# Molecular recognition between a nanobody and GreA

The target is transcription elongation factor GreA from Synergistota: MSMQRTQHDDVILMTKEGYQKLRAELIKLRSDGRSEISKQLEEARSFGDLSENAEYHAAKEAQAKLEARIQFLESQLSKAKIIDNDQIDTSQVTLGTKVTLKDLDLNKEFTYVIVNSEETDPNNHRISVSSPVGQAIIGKAVGDEVIARAPRGIRRLKILRIEI

The starting binder is a nanobody (VHH): QVQLVESGGGLVQAGGSLRLSCAASESLSSFYWVGWFRQAPGPEREFVATIVTRSGSPYYRNSVKGRFTISRDNAKNTVYLQMNNMKPEDTAVYYCAALELLSGSGVRARRYWGQGTQVTVSS

This is the structural model for those sequences.
Amino acid sequence: MSMQRTQHDDVILMTKEGYQKLRAELIKLRSDGRSEISKQLEEARSFGDLSENAEYHAAKEAQAKLEARIQFLESQLSKAKIIDNDQIDTSQVTLGTKVTLKDLDLNKEFTYVIVNSEETDPNNHRISVSSPVGQAIIGKAVGDEVIARAPRGIRRLKILRIEI
Amino acid sequence: QVQLVESGGGLVQAGGSLRLSCAASESLSSFYWVGWFRQAPGPEREFVATIVTRSGSPYYRNSVKGRFTISRDNAKNTVYLQMNNMKPEDTAVYYCAALELLSGSGVRARRYWGQGTQVTVSS
Repeated sequence: MSMQRTQHDDVILMTKEGYQKLRAELIKLRSDGRSEISKQLEEARSFGDLSENAEYHAAKEAQAKLEARIQFLESQLSKAKIIDNDQIDTSQVTLGTKVTLKDLDLNKEFTYVIVNSEETDPNNHRISVSSPVGQAIIGKAVGDEVIARAPRGIRRLKILRIEI
Repeated sequence: QVQLVESGGGLVQAGGSLRLSCAASESLSSFYWVGWFRQAPGPEREFVATIVTRSGSPYYRNSVKGRFTISRDNAKNTVYLQMNNMKPEDTAVYYCAALELLSGSGVRARRYWGQGTQVTVSS
């Protein structure tokens, strides 16, 4: 019997599609993003006194945001654990599940895929687990009724179906 | 502190059977899944089988489906891997693993590892 300390690692769960999207963004930022910032800084320097130059300060702020985004993506991707469909628990709302909800006030159904906040895609009904709706339904089962407190108001929702 | 303790490893002849146990220091319900990974010389740890703790649903690597069965005993905080019709390619160090979802995010998780138990399948 061993009383040794258990080893662990921290991971970021994401879908395969989400991983590929973030990786593509990182590649683009490292190349195109850095090139664009270099051009903006070059143009700003042509105006002379950089300490009070509004264009120079704007370019430096954009550079800081770019590099922060690159570092964030590198960290996320290095910790990523891609969820295989075979390992998704459909007995509850979890990351990677497709959830059909009934809005009890509108009497209408909506279907969302629950994803990592970095994988959000409004055009394909991919909503973040951290969104008001996502937070309200995470861990819930079919038949549960929940209240989501969104900026646009309170939504009363019923979970109709959880699938892959 | 989470502890995962494997037992049941050893030497077995091809075609034989072996049962691994993983005792957790906490209720299995503290984890999203508990399961088994294995590492042969050289490659990274590969997925073998998991059981989702809430539903009890098992999942298997394709190469072990039909031969291996994962199960649990919630009262003993223990997960089992029954390995039948074993093959030399099943030779590896088998690790118990558990995934804990970290509160507040639903996407951040902590994966715990046991110390591993050697399984050797002779021809």

The site has an extended strand, target Thr6 to Leu13, which pairs backbone to backbone with the binder's CDR3 and adjoining framework. Beside it lies a patch around target Leu95 and Val129, while a polar target loop, Asp86 to Thr94, meets CDR1 and CDR2. Residues are numbered sequentially along each chain, not by an antibody scheme.

All structures and effects on binding described here are computed, not measured in a laboratory. Each round makes one or more swaps in the parent, the best design up to that point.

## The polar loop and the strand

In round 1, the binder carrying Tyr59Thr is predicted to underperform the parent. Binder Tyr59, in CDR2, rests against target Asp86 and Gln87 and hydrogen-bonds to the backbone of Ile88. The variant has no reliable modelled pose. Threonine keeps a hydroxyl but probably lacks the reach to replace the ring, and the parent stays.

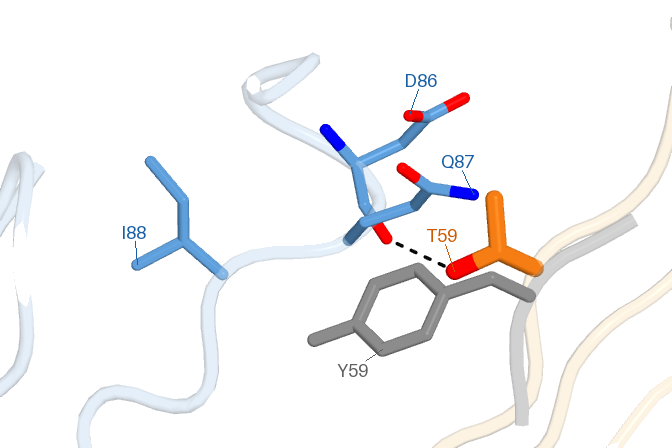
Tyr59Thr beside target Asp86, Gln87 and Ile88, with the old side chain gray, the new one orange and target residues blue. The close-ups each come from a single predicted structure, whose polar contacts are dashed; some don't hold up in repeat predictions, and the text doesn't count them.

Round 2 tries Tyr112Phe, and of parent and variant, the better predicted binder is the parent. This CDR3 tyrosine lies against target Thr6 and His8. Its hydroxyl, the only group removed, has no evident hydrogen-bond partner, and the variant's placement is uncertain, so the contacts leave the loss unexplained.

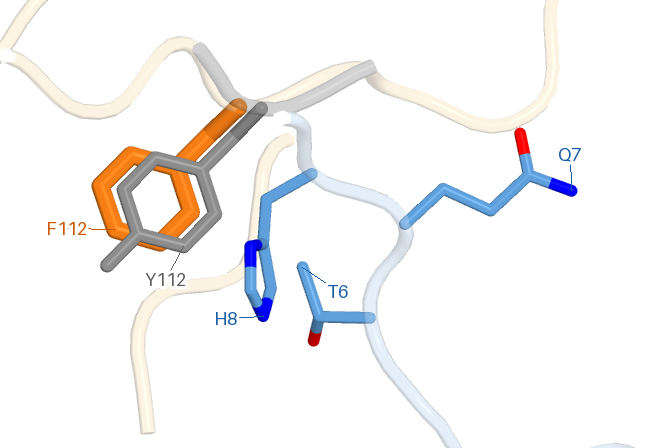
Tyr112Phe beside target Thr6, Gln7 and His8.

Round 3 combines Arg54Asn with Ser105Gly, and the computed effect on binding is unfavorable. Binder Arg54, in CDR2, lies along target Gln92 and hydrogen-bonds to it and to the Gly139 backbone. Binder Ser105, in CDR3, only grazes target Val129 and Gln135. Asparagine may be too short and glycine may loosen the loop, but the pose is uncertain and neither swap is isolated.

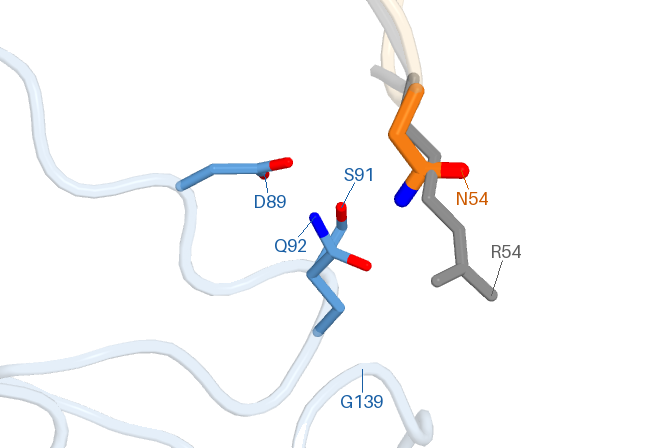
Arg54Asn near target Asp89, Ser91, Gln92 and Gly139.

With Thr53Ser, in round 4, the binder's hold is expected to tighten. Neither residue at this CDR2 position makes lasting contact with the target. Elsewhere, binder Tyr32 gains a hydrogen bond to target Thr94 and binder Trp33 settles against target Gln87, while binder Tyr59 loses its bond to the target's Ile88 backbone. Removing a methyl group may let the neighboring loops seat differently. This variant becomes the parent.

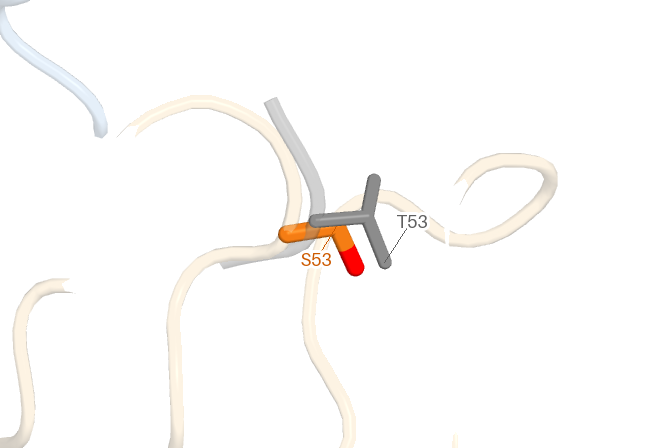
Thr53Ser, with no target residue close enough to be drawn.

Next to that parent, round 5's Arg111Phe variant is predicted to bind better. The CDR3 arginine pairs through its backbone with target Asp9 and also forms a salt bridge to it. Phenylalanine keeps the backbone bond, gives up the bridge and leans on target Lys81. In the starting design the arginine sits near that lysine's like charge, so the gain plausibly comes from trading repulsion for a ring against lysine's hydrocarbon stem. The swap is carried forward.

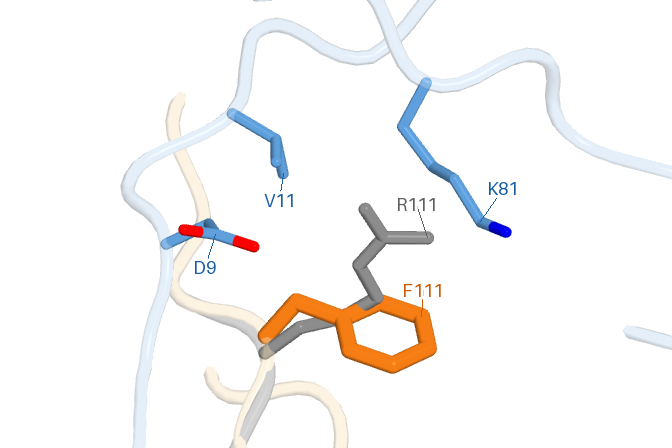
Arg111Phe beside target Asp9, Val11 and Lys81.

## CDR2 and the middle of CDR3

In round 6, the binder carrying Thr50Ile and Ser55Tyr falls far short of the parent in predicted binding. Both CDR2 positions go from faint contact to packing, Ile50 on target Gln87 and Tyr55 on target Ser91. Binder Tyr59 gains hydrogen bonds to target Asp89 and the Thr90 backbone. However, binder Tyr32 loses its packing and backbone bond with Asp89, and binder Arg54 its bond to target Gln92. The added bulk, from either swap or both, seems to displace more valuable contacts.

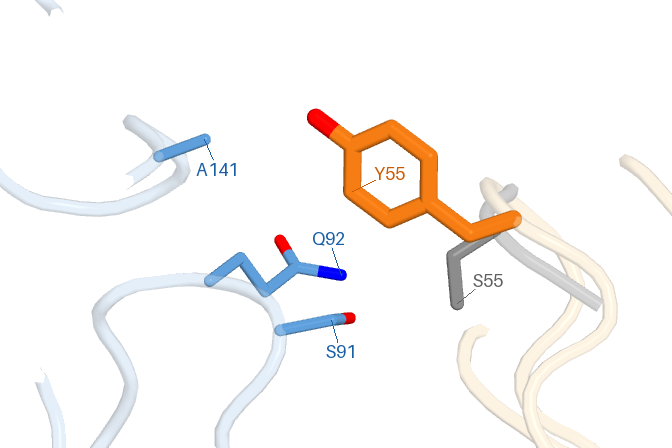
Ser55Tyr near target Ser91, Gln92 and Ala141, with the old binder laid onto the new pose.

Round 7 tries Ser105Thr, and neither parent nor variant is clearly the better predicted binder. Threonine brushes target Val129 and Gln135 as serine does, and just reaches Ile138. Such glancing contact apparently gives the extra methyl little to do, and serine stays.

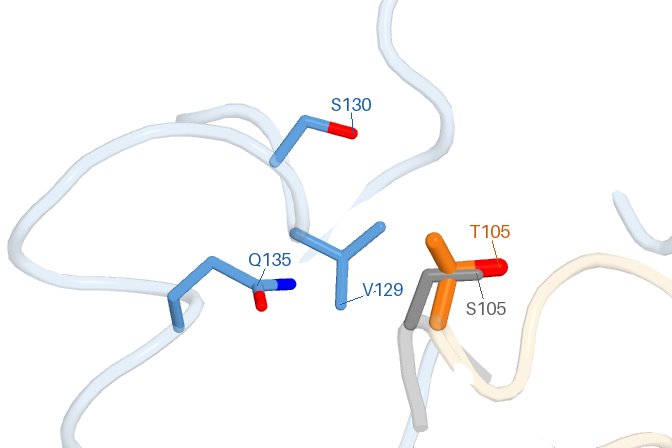
Ser105Thr near target Val129, Ser130 and Gln135.

The computed effect of Ala109Arg, in round 8, is strongly unfavorable. Binder Ala109 belongs to the paired stretch of CDR3, bonding backbone to backbone with target Val11 while its methyl meets Leu13. The arginine variant cannot be placed with confidence. A long, charged side chain probably finds no room where the strands lie so close.

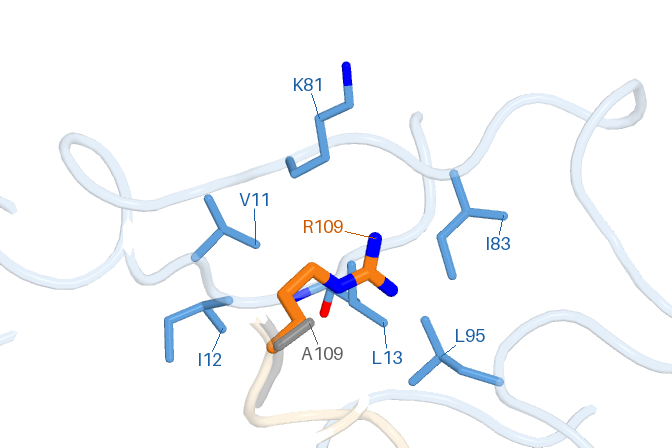
Ala109Arg laid onto the parent's pose, among target Val11, Ile12, Leu13, Lys81, Ile83 and Leu95.

## Side chains along the loop and strand

With Tyr32Ser and Arg54Leu together, in round 9, the hold is expected to loosen sharply. Binder Tyr32, in CDR1, packs against target Asp89 and Thr94, hydrogen-bonding to the former's backbone and to the latter. Serine is probably too short for this, and leucine cannot donate Arg54's hydrogen bonds to target Gln92 and Gly139. No dependable pose emerges, and the loss cannot be divided between the swaps.

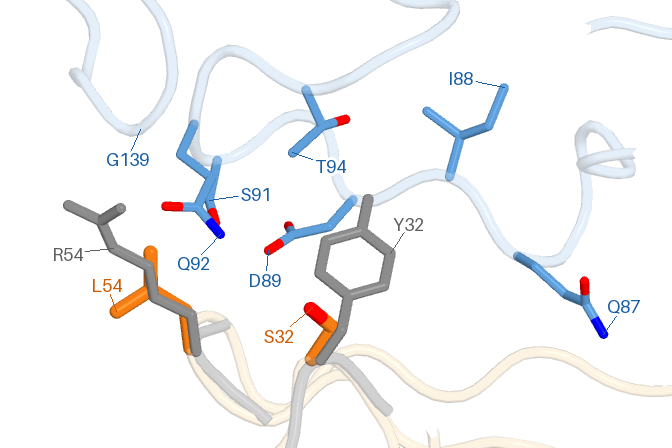
Tyr32Ser and Arg54Leu near target Gln87, Asp89, Gln92, Thr94 and Gly139.

Next to the parent, round 10's variant with Arg108Lys and Tyr112Ile is predicted to bind worse. In CDR3, Arg108 lies against target Ile12, whereas lysine merely skims Val11. Binder Ile112 keeps the tyrosine's contact with target His8 but not with Thr6. The binder's Gln1 and Val2 pick up hydrogen bonds to His8, yet these apparently do not make up for the thinner packing along the strand. Either swap could be responsible.

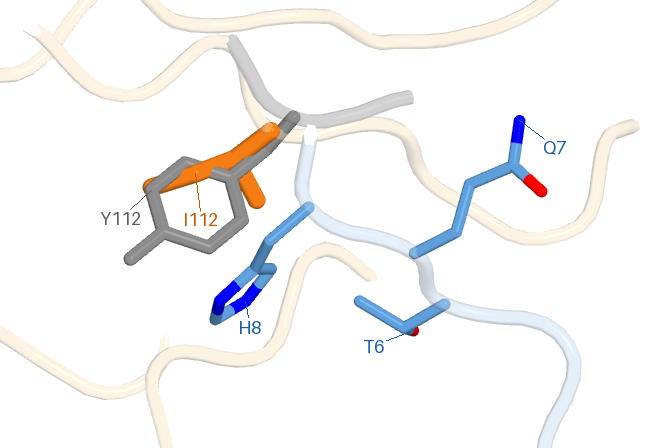
Tyr112Ile beside target Thr6, Gln7 and His8.

In round 11, the binder carrying Ala109Val is predicted to underperform the parent by a wide margin, and its pose is uncertain. Valine is hydrophobic and generally suits strands, so it might seem a natural partner for target Leu13. That it fares as poorly as arginine suggests a limit on size, with even a small branch disturbing the pairing with target Val11.

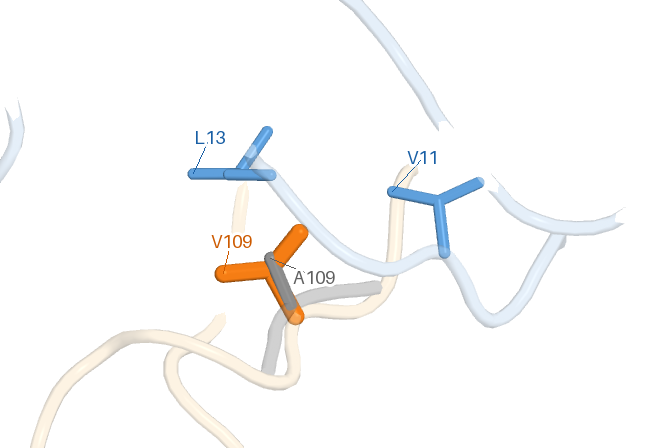
Ala109Val beside target Val11 and Leu13.

## The Val129 patch and the edge of the polar loop

Round 12 tries Gly106Glu, and the better predicted binder is the parent. The CDR3 glycine has only faint contact with target Leu13 and Leu95. Glutamate reaches target Val129 and Ile138, while neighboring binder Val107 loses Val129. Placing a carboxylate against nonpolar side chains may be costly, as may giving up glycine's backbone freedom.

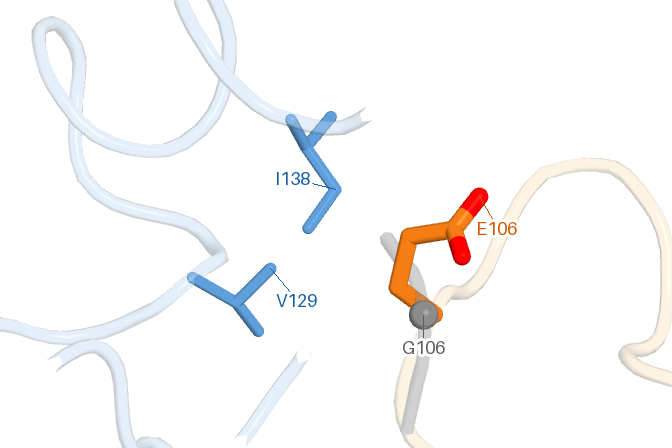
Gly106Glu beside target Val129 and Ile138.

The computed effect of Ser55Gly, in round 13, is about neutral. In this parent, serine only grazes target Asp89 and Ser91, and glycine does the same, so the hydroxyl appears dispensable. Binder Trp113, in the framework, gains contacts with target Gln7 and His8 without a clear benefit. The parent is unchanged.

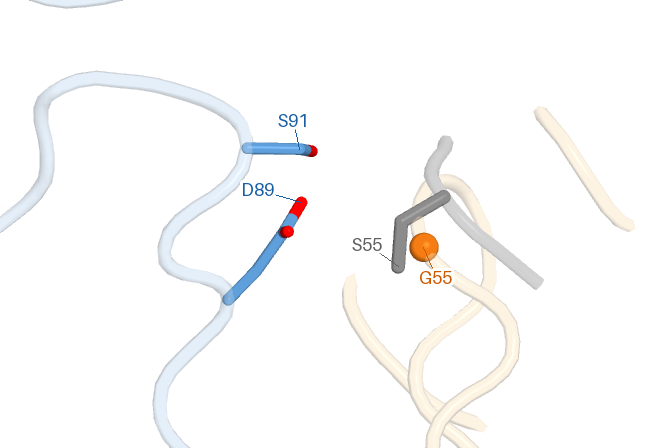
Ser55Gly near target Asp89 and Ser91.

With Trp33Gly and Val52Ile, in round 14, the hold is expected to loosen greatly. Binder Trp33, in CDR1, now touches target Gln87 only lightly, and glycine loses even that. In CDR2, Ile52 rests on target Asp89 as valine does. Binder Phe111 and Trp113 gain contacts on the target strand, but binder Tyr32 loses its hydrogen bond to target Thr94. The large tryptophan may brace the binder's own loops, though this pair of swaps cannot establish that.

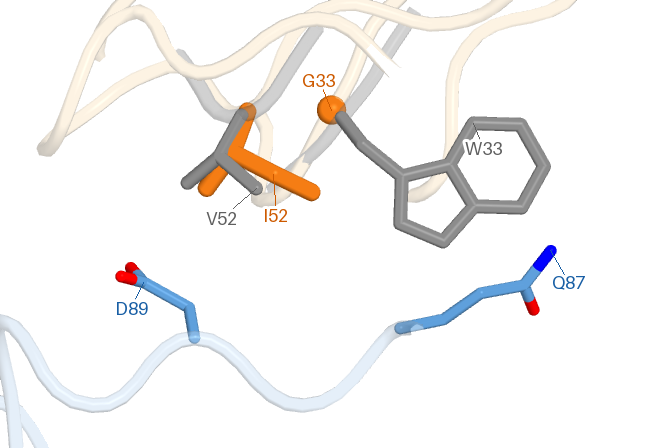
Trp33Gly and Val52Ile near target Gln87 and Asp89.

## The paired strand and its flanks

Next to the parent, round 15's Ala109Glu variant is predicted to bind far worse. No trustworthy pose replaces alanine's backbone pairing with target Val11 and its fit against Leu13. Positive, negative and nonpolar replacements have now all fared badly, which points to crowding as the common cause.

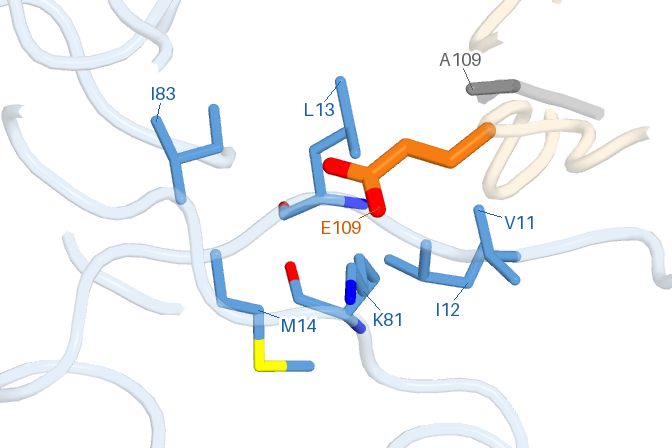
Ala109Glu laid onto the parent's pose, among target Val11, Ile12, Leu13, Met14, Lys81 and Ile83.

In round 16, the binder carrying Tyr32Arg and Arg108Trp falls far below the parent in predicted binding. Arginine might complement target Asp89 in charge, but it lacks the rigid ring that binder Tyr32 sets against Asp89 and Thr94. At binder position 108, tryptophan may be too bulky beside target Ile12. With no reliable pose and both swaps made at once, these explanations remain tentative.

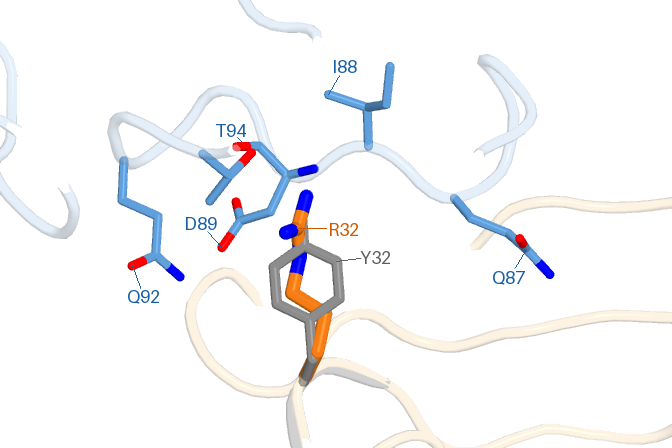
Tyr32Arg laid onto the parent's pose, near target Gln87, Ile88, Asp89, Gln92 and Thr94.

Round 17 pairs Val52Ile with Ser105Asp, and the better predicted binder is the variant. Binder Ile52 keeps valine's contact with target Asp89 and extends to Gln87, while binder Thr50 gains a hydrogen bond to the target's Asp86 backbone. Binder Asp105 packs against target Val129, which binder Val107 gives up. A closer fit at the polar loop may explain the gain, but neither swap can be credited alone. Both are kept, and the result makes Trp33Gly the likelier cause of the loss in round 14.

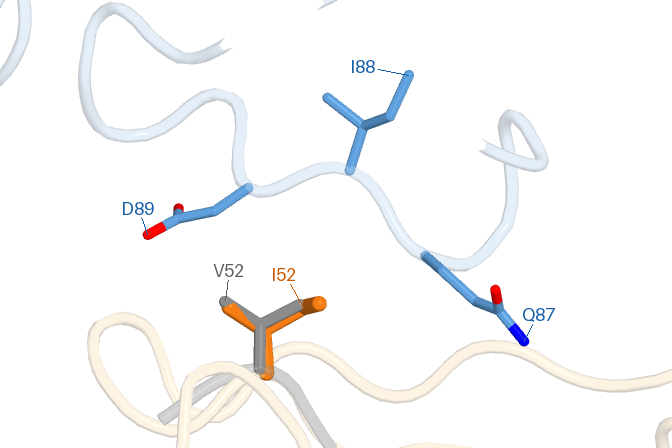
Val52Ile beside target Gln87, Ile88 and Asp89.

## The whole interface

The best design carries Val52Ile, Thr53Ser, Ser105Asp and Arg111Phe. It has a confidently modelled interface and is predicted to bind far better than the starting nanobody.

Its sequence is: QVQLVESGGGLVQAGGSLRLSCAASESLSSFYWVGWFRQAPGPEREFVATIISRSGSPYYRNSVKGRFTISRDNAKNTVYLQMNNMKPEDTAVYYCAALELLSGDGVRARFYWGQGTQVTVSS

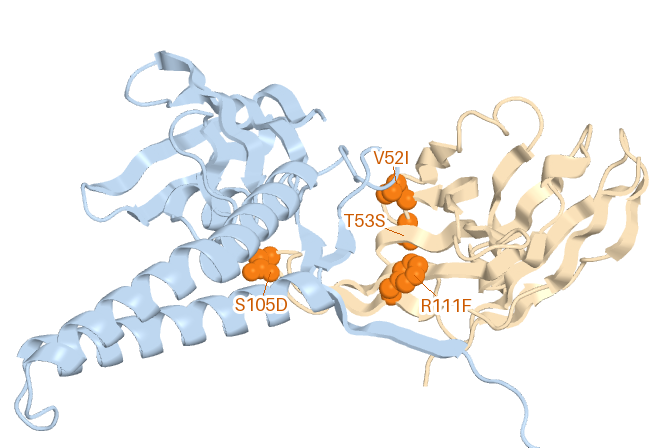
The final complex, with the target pale blue, the binder pale orange and side chains that differ from the start as orange spheres.

The predictions favor a binder that preserves backbone pairing from its residues 107, 109, 111 and 113 to target Leu13, Val11, Asp9 and Gln7. Binder position 109 needs to stay small, with alanine preferred to every larger residue tried. Position 111 does better with a ring against target Lys81 than with a positive charge. Tyrosine is favored at 112, and Arg108 is best retained, although it was changed only alongside other swaps. Near target Val129, glycine is preferred to glutamate at binder position 106, while 105 accommodates serine, threonine or, together with Ile52, aspartate.

At the polar loop, the predictions favor tyrosine at binder position 59 and the small serine at 53. On the less direct evidence of paired swaps, they also favor Tyr32 against target Asp89 and Thr94, Trp33 and Ile52 by target Gln87, and the long hydrogen-bond donor Arg54 at target Gln92. The changes to avoid are crowding the paired strand, enlarging binder positions 50 and 55 together, and stripping the aromatic side chains that face the loop.